# Side-chain edits in a minibinder against an AraC-type DNA-binding domain protein

The target is the AraC-type DNA-binding domain and AraC-containing protein, possibly represented here by a single domain.

Target sequence: MLKQFEATLINALIYGQPNTLQNPLSAPEPARRISPYFVKRTEEFILAHAHEPLSIEQLAEHAGVSVRTLFSGFREFRNTSPMAFLRHVRMERVHLELRNPGTDSVTDIAMKWGFAHLGRFSQEYRKHYGELPSATLRFRR

Starting binder sequence: MSKEDLERVKELLKGLLNAESDDEVGISLYQIMRIVKKGNLEKYNQLKNIFLKLNDENISEERRKELFREIKRIVEEFIEEEEQ

This is the structural model for those sequences.
């Protein structure tokens, strides 16, 4: 275990290679998994800029890697895609806004965060939070 | 209207017309609408109606292109009016 740490760190610094496949039976806790810097950098960028129109090309450019490399890194180390992560962040932001006092409607808040298909949004929201967005707004705490 | 707001609208329109995803279009159009509302409520309402039409899951690609051309016309007219 310890003798592989230095090799794993060097590979992560140079190539951003995943290390979880090498230890399937003794896989580290999720909080201790090594992630390439470009994956973490992209997550931080998404968290800071989720309110902006973002393209996959902008995410890859910010991370300093190709689009293909970015997708592969997210798939391997987060079991998701960069665009799916962005959508999840935006859904959390919608949820927070619906719980805060304001004058915006469900439609306005959904549009603000890029949920243009309001029927699909409402269904997805209910899956995540167990109630419709209109219920969250009406009974906000 | 501030020069910053007009430059932001121009940037957003360029991004919207080159967008590859629906969420890019939606956020770009929403942000344009918020700025346009400050200066021209009629054009804001026109853009809002277009946004609702783009929400139709059965929209044809031809109709979608028509709506994008209309967005471009309305926003460019707004920019021209505000620069005078």
């Amino acid at each position: 275990m310890l003798k592989q740490f230095e090799a794993t760190l060097i590979n992560a610094l140079i190539y951003g290679q995943p290390n979880t496949l090498q230890n399937p039976l003794s896989a580290p806790e999720p909080a201790r998994r090594i992630s390439p810097y470009f994956v973490k950098r992209t997550e931080e960028f998404i968290l800071a800029h989720a309110h902006e129109p973002l393209s996959i090309e902008q995410l890859a450019e910010h991370a300093g890697v190709s689009v293909r490399t970015l997708f592969s890194g997210f798939r391997e180390f987060r079991n998701t895609s960069p665009m799916a992560f962005l959508r999840h962040v935006r859904m959390e932001r919608v949820h927070l806004e619906l719980r805060n006092p304001g004058t915006d409607s469900v439609t306005d808040i959904a549009m603000k965060w890029g949920f243009a298909h309001l029927g699909r949004f409402s269904q997805e929201y209910r899956k995540h939070y167990g109630e419709l967005p209109s219920a969250t707004l009406r009974f906000r705490r | 209207m501030s020069k910053e707001d007009l430059e932001r609208v121009k940037e957003l329109l360029k991004g919207l017309l080159n967008a590859e995803s629906d969420d890019e279009v939606g956020i770009s159009l929403y942000q344009i609408m918020r700025i346009v509302k400050k200066g021209n409520l009629e054009k804001y309402n026109q853009l809002k109606n277009i946004f609702l039409k783009l929400n139709d899951e059965n929209i044809s690609e031809e109709r979608r292109k028509e709506l994008f051309r209309e967005i471009k016309r309305i926003v460019e007219e707004f920019i021209e009016e505000e620069e005078q």

All structures and effects on binding described here are computed, and should be read as plausible estimates rather than measurements.

1. Editing binder Tyr30 to Gln is likely a setback for predicted binding. In the starting design, the first baseline, this helix 2 tyrosine rests against target Met111 and Lys112. With glutamine, the binder cannot be placed reliably on the target. The ring probably covers the nonpolar parts of those side chains better than a small amide can, and Tyr30 stays.

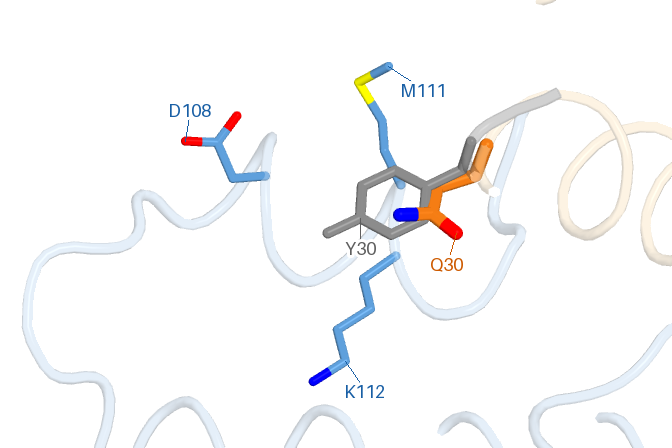
Binder Tyr30 to Gln near target Asp108, Met111 and Lys112, with the old side chain in gray, the new one in orange and target residues in blue. Dashes in these pictures mark polar contacts in a single prediction; a bond that most other predictions lack is treated as absent in the text.

2. If binder Asp22 is changed to Lys, the predicted verdict for binding is impairment. The helix 2 aspartate hydrogen-bonds to target His117, whereas the variant yields no trustworthy bound structure. A positive charge may be unwelcome near target His117 and Arg120. The baseline is unchanged.

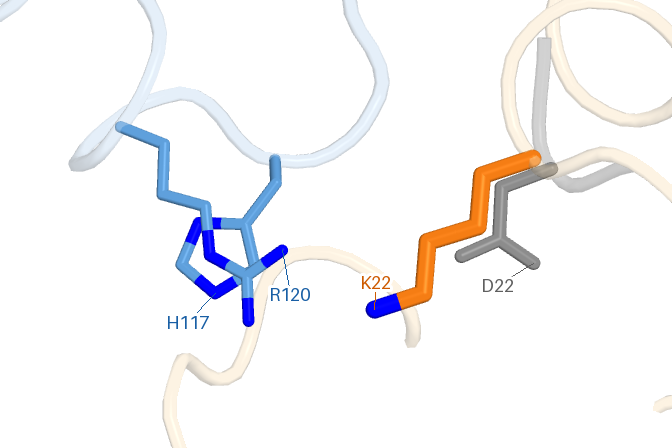
Binder Asp22 to Lys, with target His117 and Arg120.

3. The variant combining binder Gln31 to Trp and Glu57 to Gln shows poorer predicted binding. In the baseline, Gln31 of helix 2 hydrogen-bonds to the backbone of target His51, while the loop residue Glu57 touches target His117 and forms a salt bridge with Arg120. The variant's placement is uncertain. Either added bulk or lost charge could be responsible, and neither edit is kept.

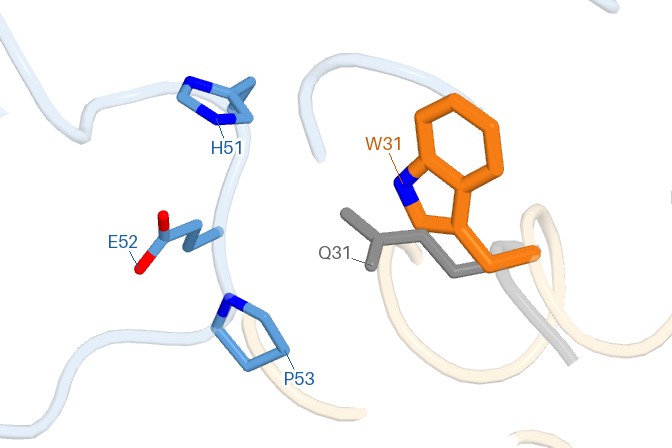
Binder Gln31 to Trp, with target His51, Glu52 and Pro53.

4. When introduced into this binder, Glu24 to Gln greatly improves predicted binding. The helix 2 glutamate lies against target loop residues Leu54 and Ser55. Glutamine keeps these contacts, reaches target Pro53 and hydrogen-bonds to the Leu54 backbone, while binder Leu29 and Met33 settle onto target Met111. A neutral amide plausibly suits this loop because it can donate a hydrogen bond and costs less to bury than a carboxylate. Gln24 enters the baseline.

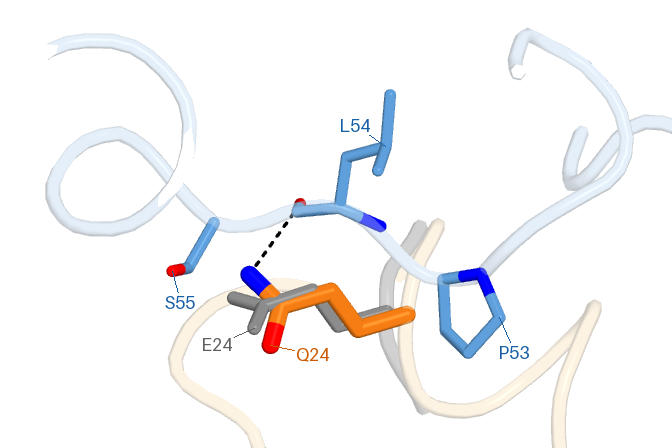
Binder Glu24 to Gln, with target Pro53, Leu54 and Ser55.

5. When binder Gly26 to Ala is introduced into the baseline, predicted binding improves greatly. Glycine only grazes target Met111, but alanine sits against target Gly114 and Ala116. Binder Ile27, Tyr30 and Phe51 also gain contact with target His51, Asp108 and Thr107, respectively, although binder Gln24 leaves target Ser55. The methyl group probably fills a small gap, and may also steady helix 2, since alanine favors helices far more than glycine does. The edit is carried forward.

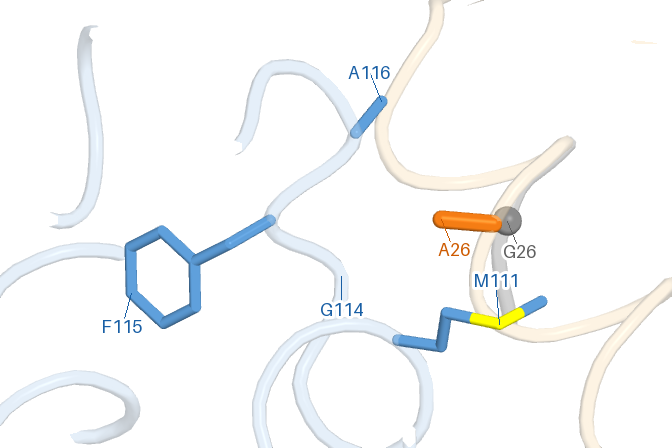
Binder Gly26 to Ala, with target Met111, Gly114, Phe115 and Ala116.

6. Binder Asp22 to Met is likely a wash for predicted binding. The hydrogen bond and packing with target His117 give way to contact with Ala116, and binder Ile27 no longer touches target His51. Nonpolar packing may compensate for the lost bond, which suggests that the difficulty in step 2 lies with lysine itself. The baseline keeps Asp22.

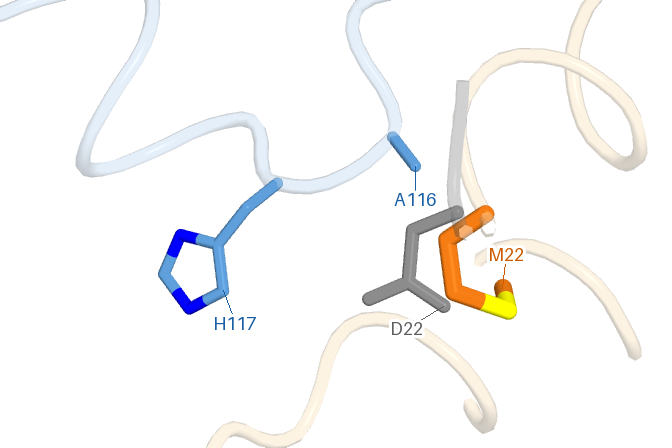
Binder Asp22 to Met, with target Ala116 and His117.

7. If binder Ala26 is changed to Gln, the expected result is severely impaired binding. Glutamine still meets target Gly114 and Ala116, but binder Asp22 loses its hydrogen bond to target His117, and binder Ile27 and Tyr30 part from target His51 and Asp108, respectively. The longer side chain seems to wedge the surfaces apart where a methyl group fits. Ala26 is retained.

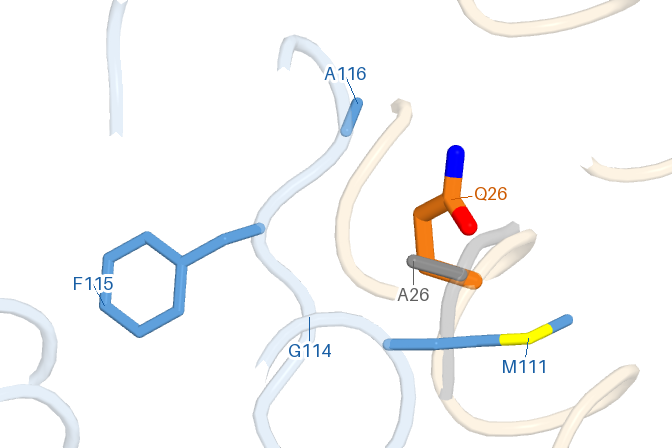
Binder Ala26 to Gln, with target Met111, Gly114, Phe115 and Ala116.

8. The binder's Asp23 to Trp variant shows much poorer computed binding. This helix 2 aspartate forms a salt bridge with target Arg90 and touches Gly114. Tryptophan gives up the bridge and spreads over target Leu54, Met83, Leu86, Arg90 and Gly114. Meanwhile, binder Gln24 loses its hydrogen bond and packing with target Leu54, and binder Ile27 leaves target His51. The bulky indole apparently makes its contacts at its neighbors' expense, and it is not kept.

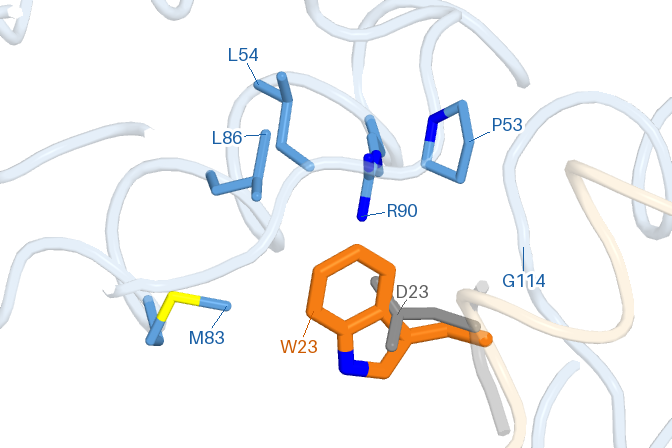
Binder Asp23 to Trp, with target Leu54, Met83, Leu86, Arg90 and Gly114.

9. When introduced into this binder, Asp23 to Ala has little effect on predicted binding. Alanine still touches target Gly114 but cannot pair with Arg90. Binder Ile27 loses contact with target His51, and binder Asn55 its hydrogen bond to the target Ala116 backbone. The salt bridge thus appears dispensable, pointing to bulk as the problem in step 8. With no gain from the edit, Asp23 remains.

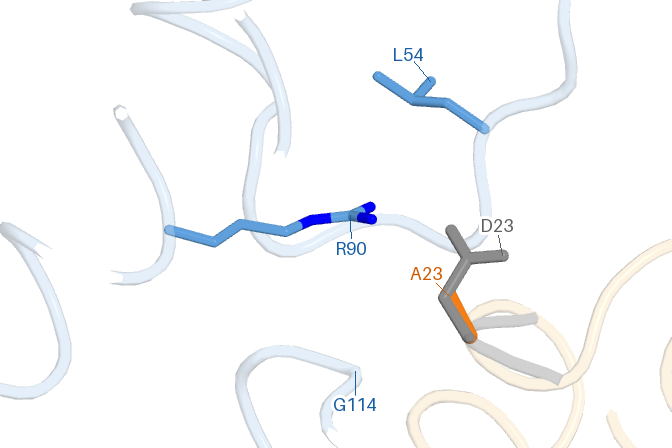
Binder Asp23 to Ala, with target Leu54, Arg90 and Gly114.

10. When binder Tyr30 to Glu is introduced into the baseline, modelled binding declines sharply. Tyrosine spans target Asp108, Met111 and Lys112, whereas glutamate meets only Met111 and Lys112. Binder Ile27 again leaves target His51. Together with step 1, this suggests that the target helix prefers a broad ring to a flexible polar chain, and a negative charge near Asp108 may add to the cost. The edit is discarded.

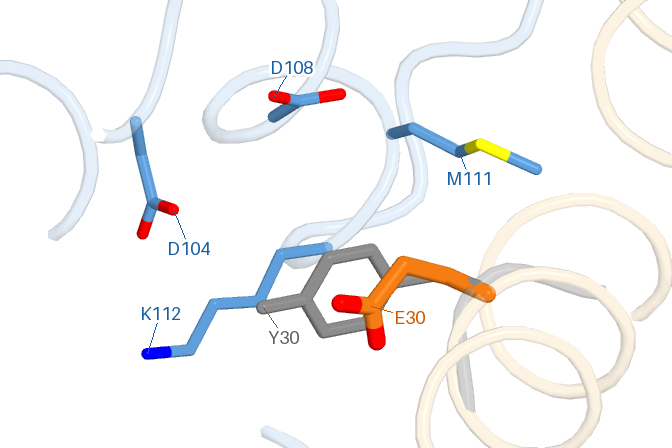
Binder Tyr30 to Glu, with target Asp104, Asp108, Met111 and Lys112.

11. Combining binder Asp22 to Leu with Tyr30 to Glu is likely a major setback for predicted binding. The edits remove the carboxylate that bonds to target His117 and the ring that covers target Asp108, Met111 and Lys112, and no dependable complex emerges. Glu30 alone is very unfavorable in step 10, so little can be concluded about leucine. Neither edit is adopted.

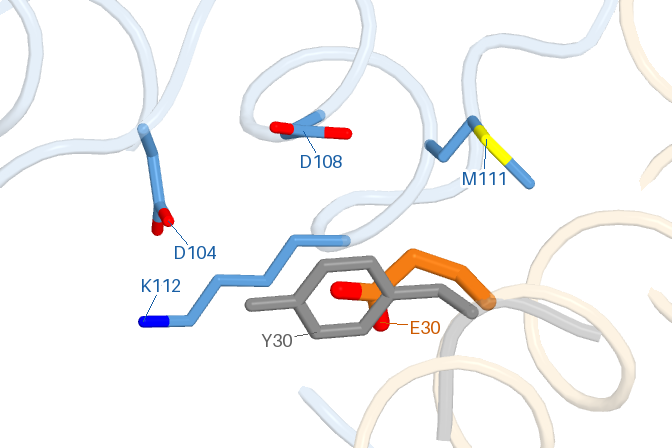
Binder Tyr30 to Glu, with the variant overlaid on the earlier design's pose beside target Asp104, Asp108, Met111 and Lys112.

12. If binder Ala26 to Leu and Leu29 to His are introduced together, the predicted verdict is strong impairment. Leu26 reaches target Phe115 as well as Gly114 and Ala116, while His29 gives up target Met111 and finds no stable partner. Binder Gln24 regains target Ser55, but binder Asp22, Ile27 and Tyr30 suffer the same losses as in step 7. That resemblance suggests crowding at position 26, although histidine may also contribute. The baseline stands.

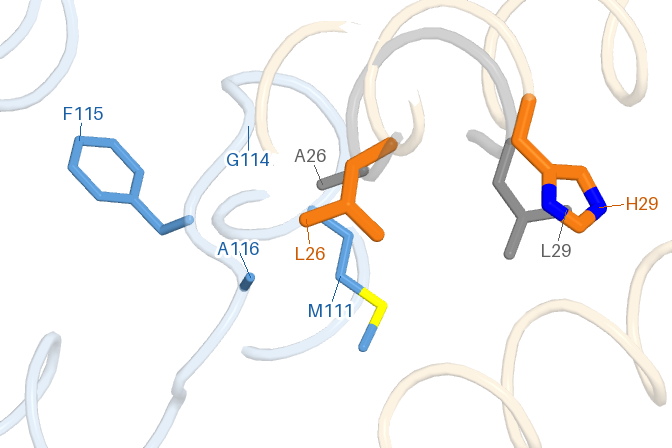
Binder Ala26 to Leu and Leu29 to His, with target Met111, Gly114, Phe115 and Ala116.

13. The variant with binder Ser28 to Tyr and Asn55 to Ser shows better predicted binding. In helix 2, Ser28 only skims target Pro53, whereas tyrosine lies against it, a common pairing of rings. In helix 3, Asn55 hydrogen-bonds to the backbone of target Ala116 and Leu118. Serine instead makes a backbone hydrogen bond to target His117 and still touches Leu118. Binder Lys48 gains a hydrogen bond to target Ser105 and contact with Thr107, and binder Glu57 meets target His117, though binder Gln24 loses its packing against target Leu54. The contributions of the two edits cannot be separated, and both enter the baseline.

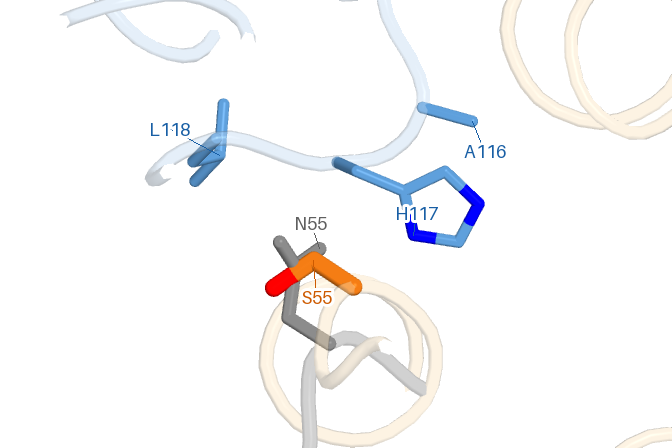
Binder Asn55 to Ser, with target Ala116, His117 and Leu118.

14. When introduced into this binder, Glu57 to Pro leaves predicted binding about the same. The loop glutamate lies against target His117 and Arg120 and forms a salt bridge with the latter, while proline makes no lasting contact. Binder Tyr44 gains a hydrogen bond to target Asp108. This may offset the loss, or the bridge may be worth little in competition with water. Glu57 stays in the baseline.

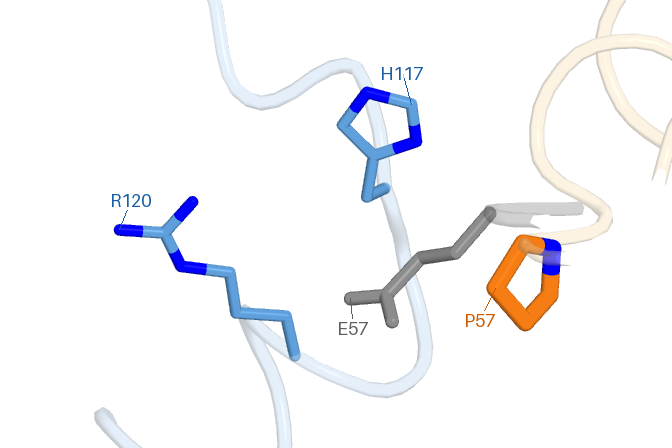
Binder Glu57 to Pro, with target His117 and Arg120.

15. When binder Ile27 to Arg is introduced into the baseline, predicted binding falls steeply. The helix 2 isoleucine nestles among target Glu52, Pro53, Trp113 and Gly114. Arginine keeps these neighbors, adds target His51 and hydrogen-bonds to the backbone of His51, Glu52 and Lys112, but brings its charge close to target Arg90. Repulsion and the cost of burying a charge probably outweigh the new bonds. Ile27 is retained.

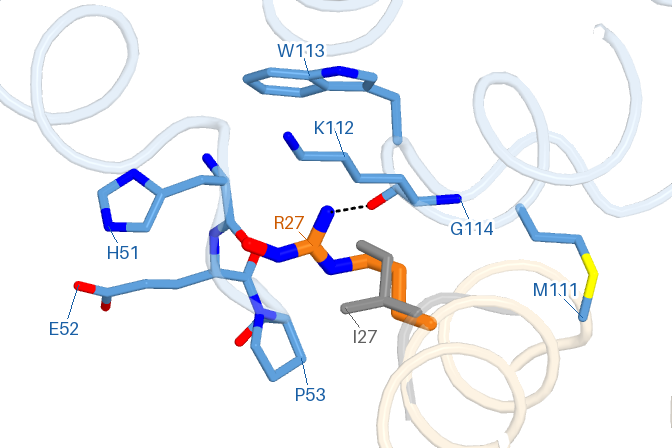
Binder Ile27 to Arg, with target His51, Glu52, Pro53, Lys112, Trp113 and Gly114.

16. Binder Ile27 to Trp is likely a large setback for computed binding. Tryptophan lies against target His51, Glu52 and Pro53 and hydrogen-bonds to the His51 backbone, but lacks isoleucine's contacts with Trp113 and Gly114. Binder Gln24 also loses its bond to the target Leu54 backbone. Taken with step 15, this suggests a site suited to a compact nonpolar side chain. The baseline is unchanged.

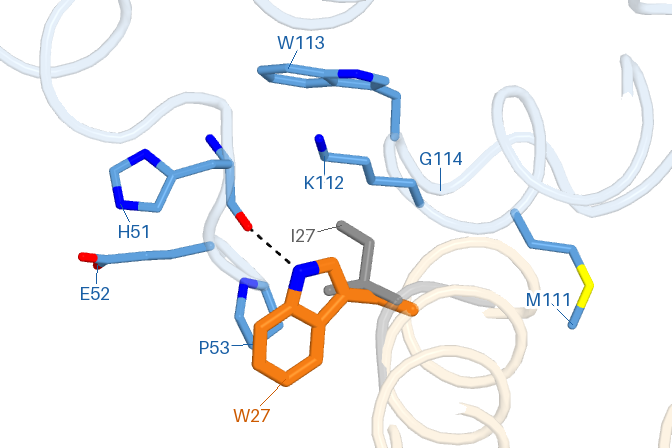
Binder Ile27 to Trp, with target His51, Glu52, Pro53, Trp113 and Gly114.

17. If binder Tyr44 to Val and Glu57 to Tyr are introduced, essentially no change in binding is expected. Tyr44 of helix 3 only brushes target Asp108, and valine has no persistent contact. Tyr57 replaces the salt bridge to target Arg120 with a hydrogen bond, still lying against that residue but leaving His117. Binder Ser55 loses contact with target Leu118. Both edited positions appear tolerant, although opposing effects could cancel. Neither edit is carried forward.

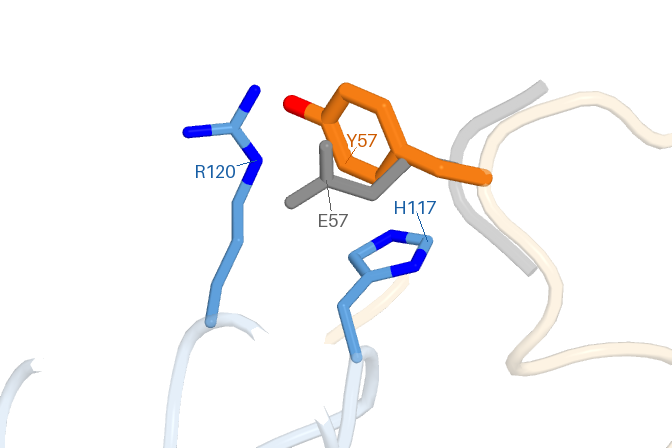
Binder Glu57 to Tyr, with target His117 and Arg120.

18. The binder's Phe51 to Leu variant shows poorer predicted binding. The helix 3 phenylalanine reaches target Thr107, Met111, Ala116 and Leu118, but leucine reaches only Met111. Binder Ala26 gains contact with target Met111 as binder Leu29 and Met33 lose it, and binder Lys48 loses its hydrogen bond to target Ser105. Leucine is hydrophobic but probably too small to span this patch, and Phe51 remains.

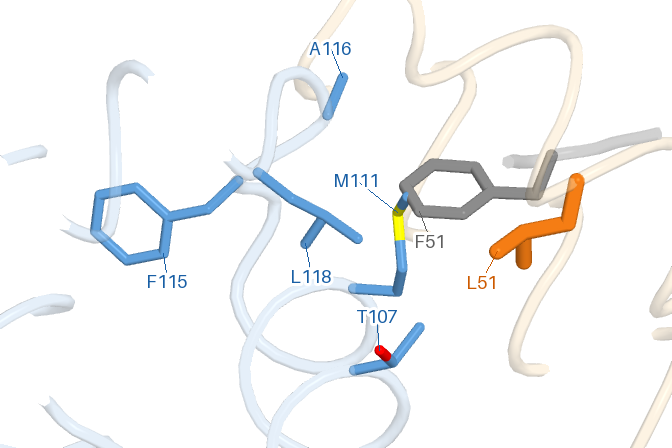
Binder Phe51 to Leu, with target Thr107, Met111, Ala116 and Leu118.

The best design overall is the baseline set in step 13, carrying Glu24 to Gln, Gly26 to Ala, Ser28 to Tyr and Asn55 to Ser. It is predicted to bind far better than the starting design, and its interface is modelled with confidence.

Final binder sequence: MSKEDLERVKELLKGLLNAESDDQVAIYLYQIMRIVKKGNLEKYNQLKNIFLKLSDENISEERRKELFREIKRIVEEFIEEEEQ

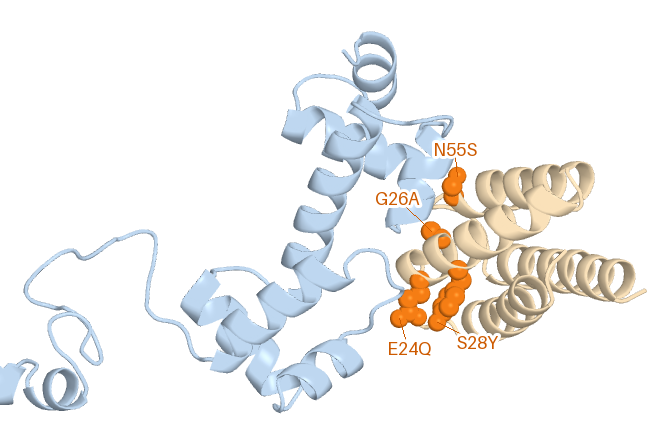
The whole final complex, with the target in pale blue, the binder in pale orange and side chains that differ from the start as orange spheres.

The predictions favor a binder whose helix 2 fits closely against the target loops around Pro53 and Gly114. Binder position 24 prefers a neutral amide that bonds to the target Leu54 backbone, position 26 the small methyl group of alanine, and position 27 a compact hydrophobe such as isoleucine. Around target Met111, aromatic rings are favored at binder positions 30 and 51, with Leu29 and Met33 alongside. Binder Tyr28 and Ser55 are favored as a pair, and in their presence binder Lys48 engages target Ser105 and Thr107 and forms a salt bridge with Asp108.

The binder's acidic contacts appear less essential, since Met22, Ala23 and Pro57 each leave predicted binding about level. The predictions weigh against lysine at binder position 22, tryptophan at 23, a long side chain at 26, arginine or tryptophan at 27, and replacement of the rings at 30 and 51 with smaller side chains. On this target, they favor a snug, largely uncharged center over extra contacts gained through bulk or buried charge.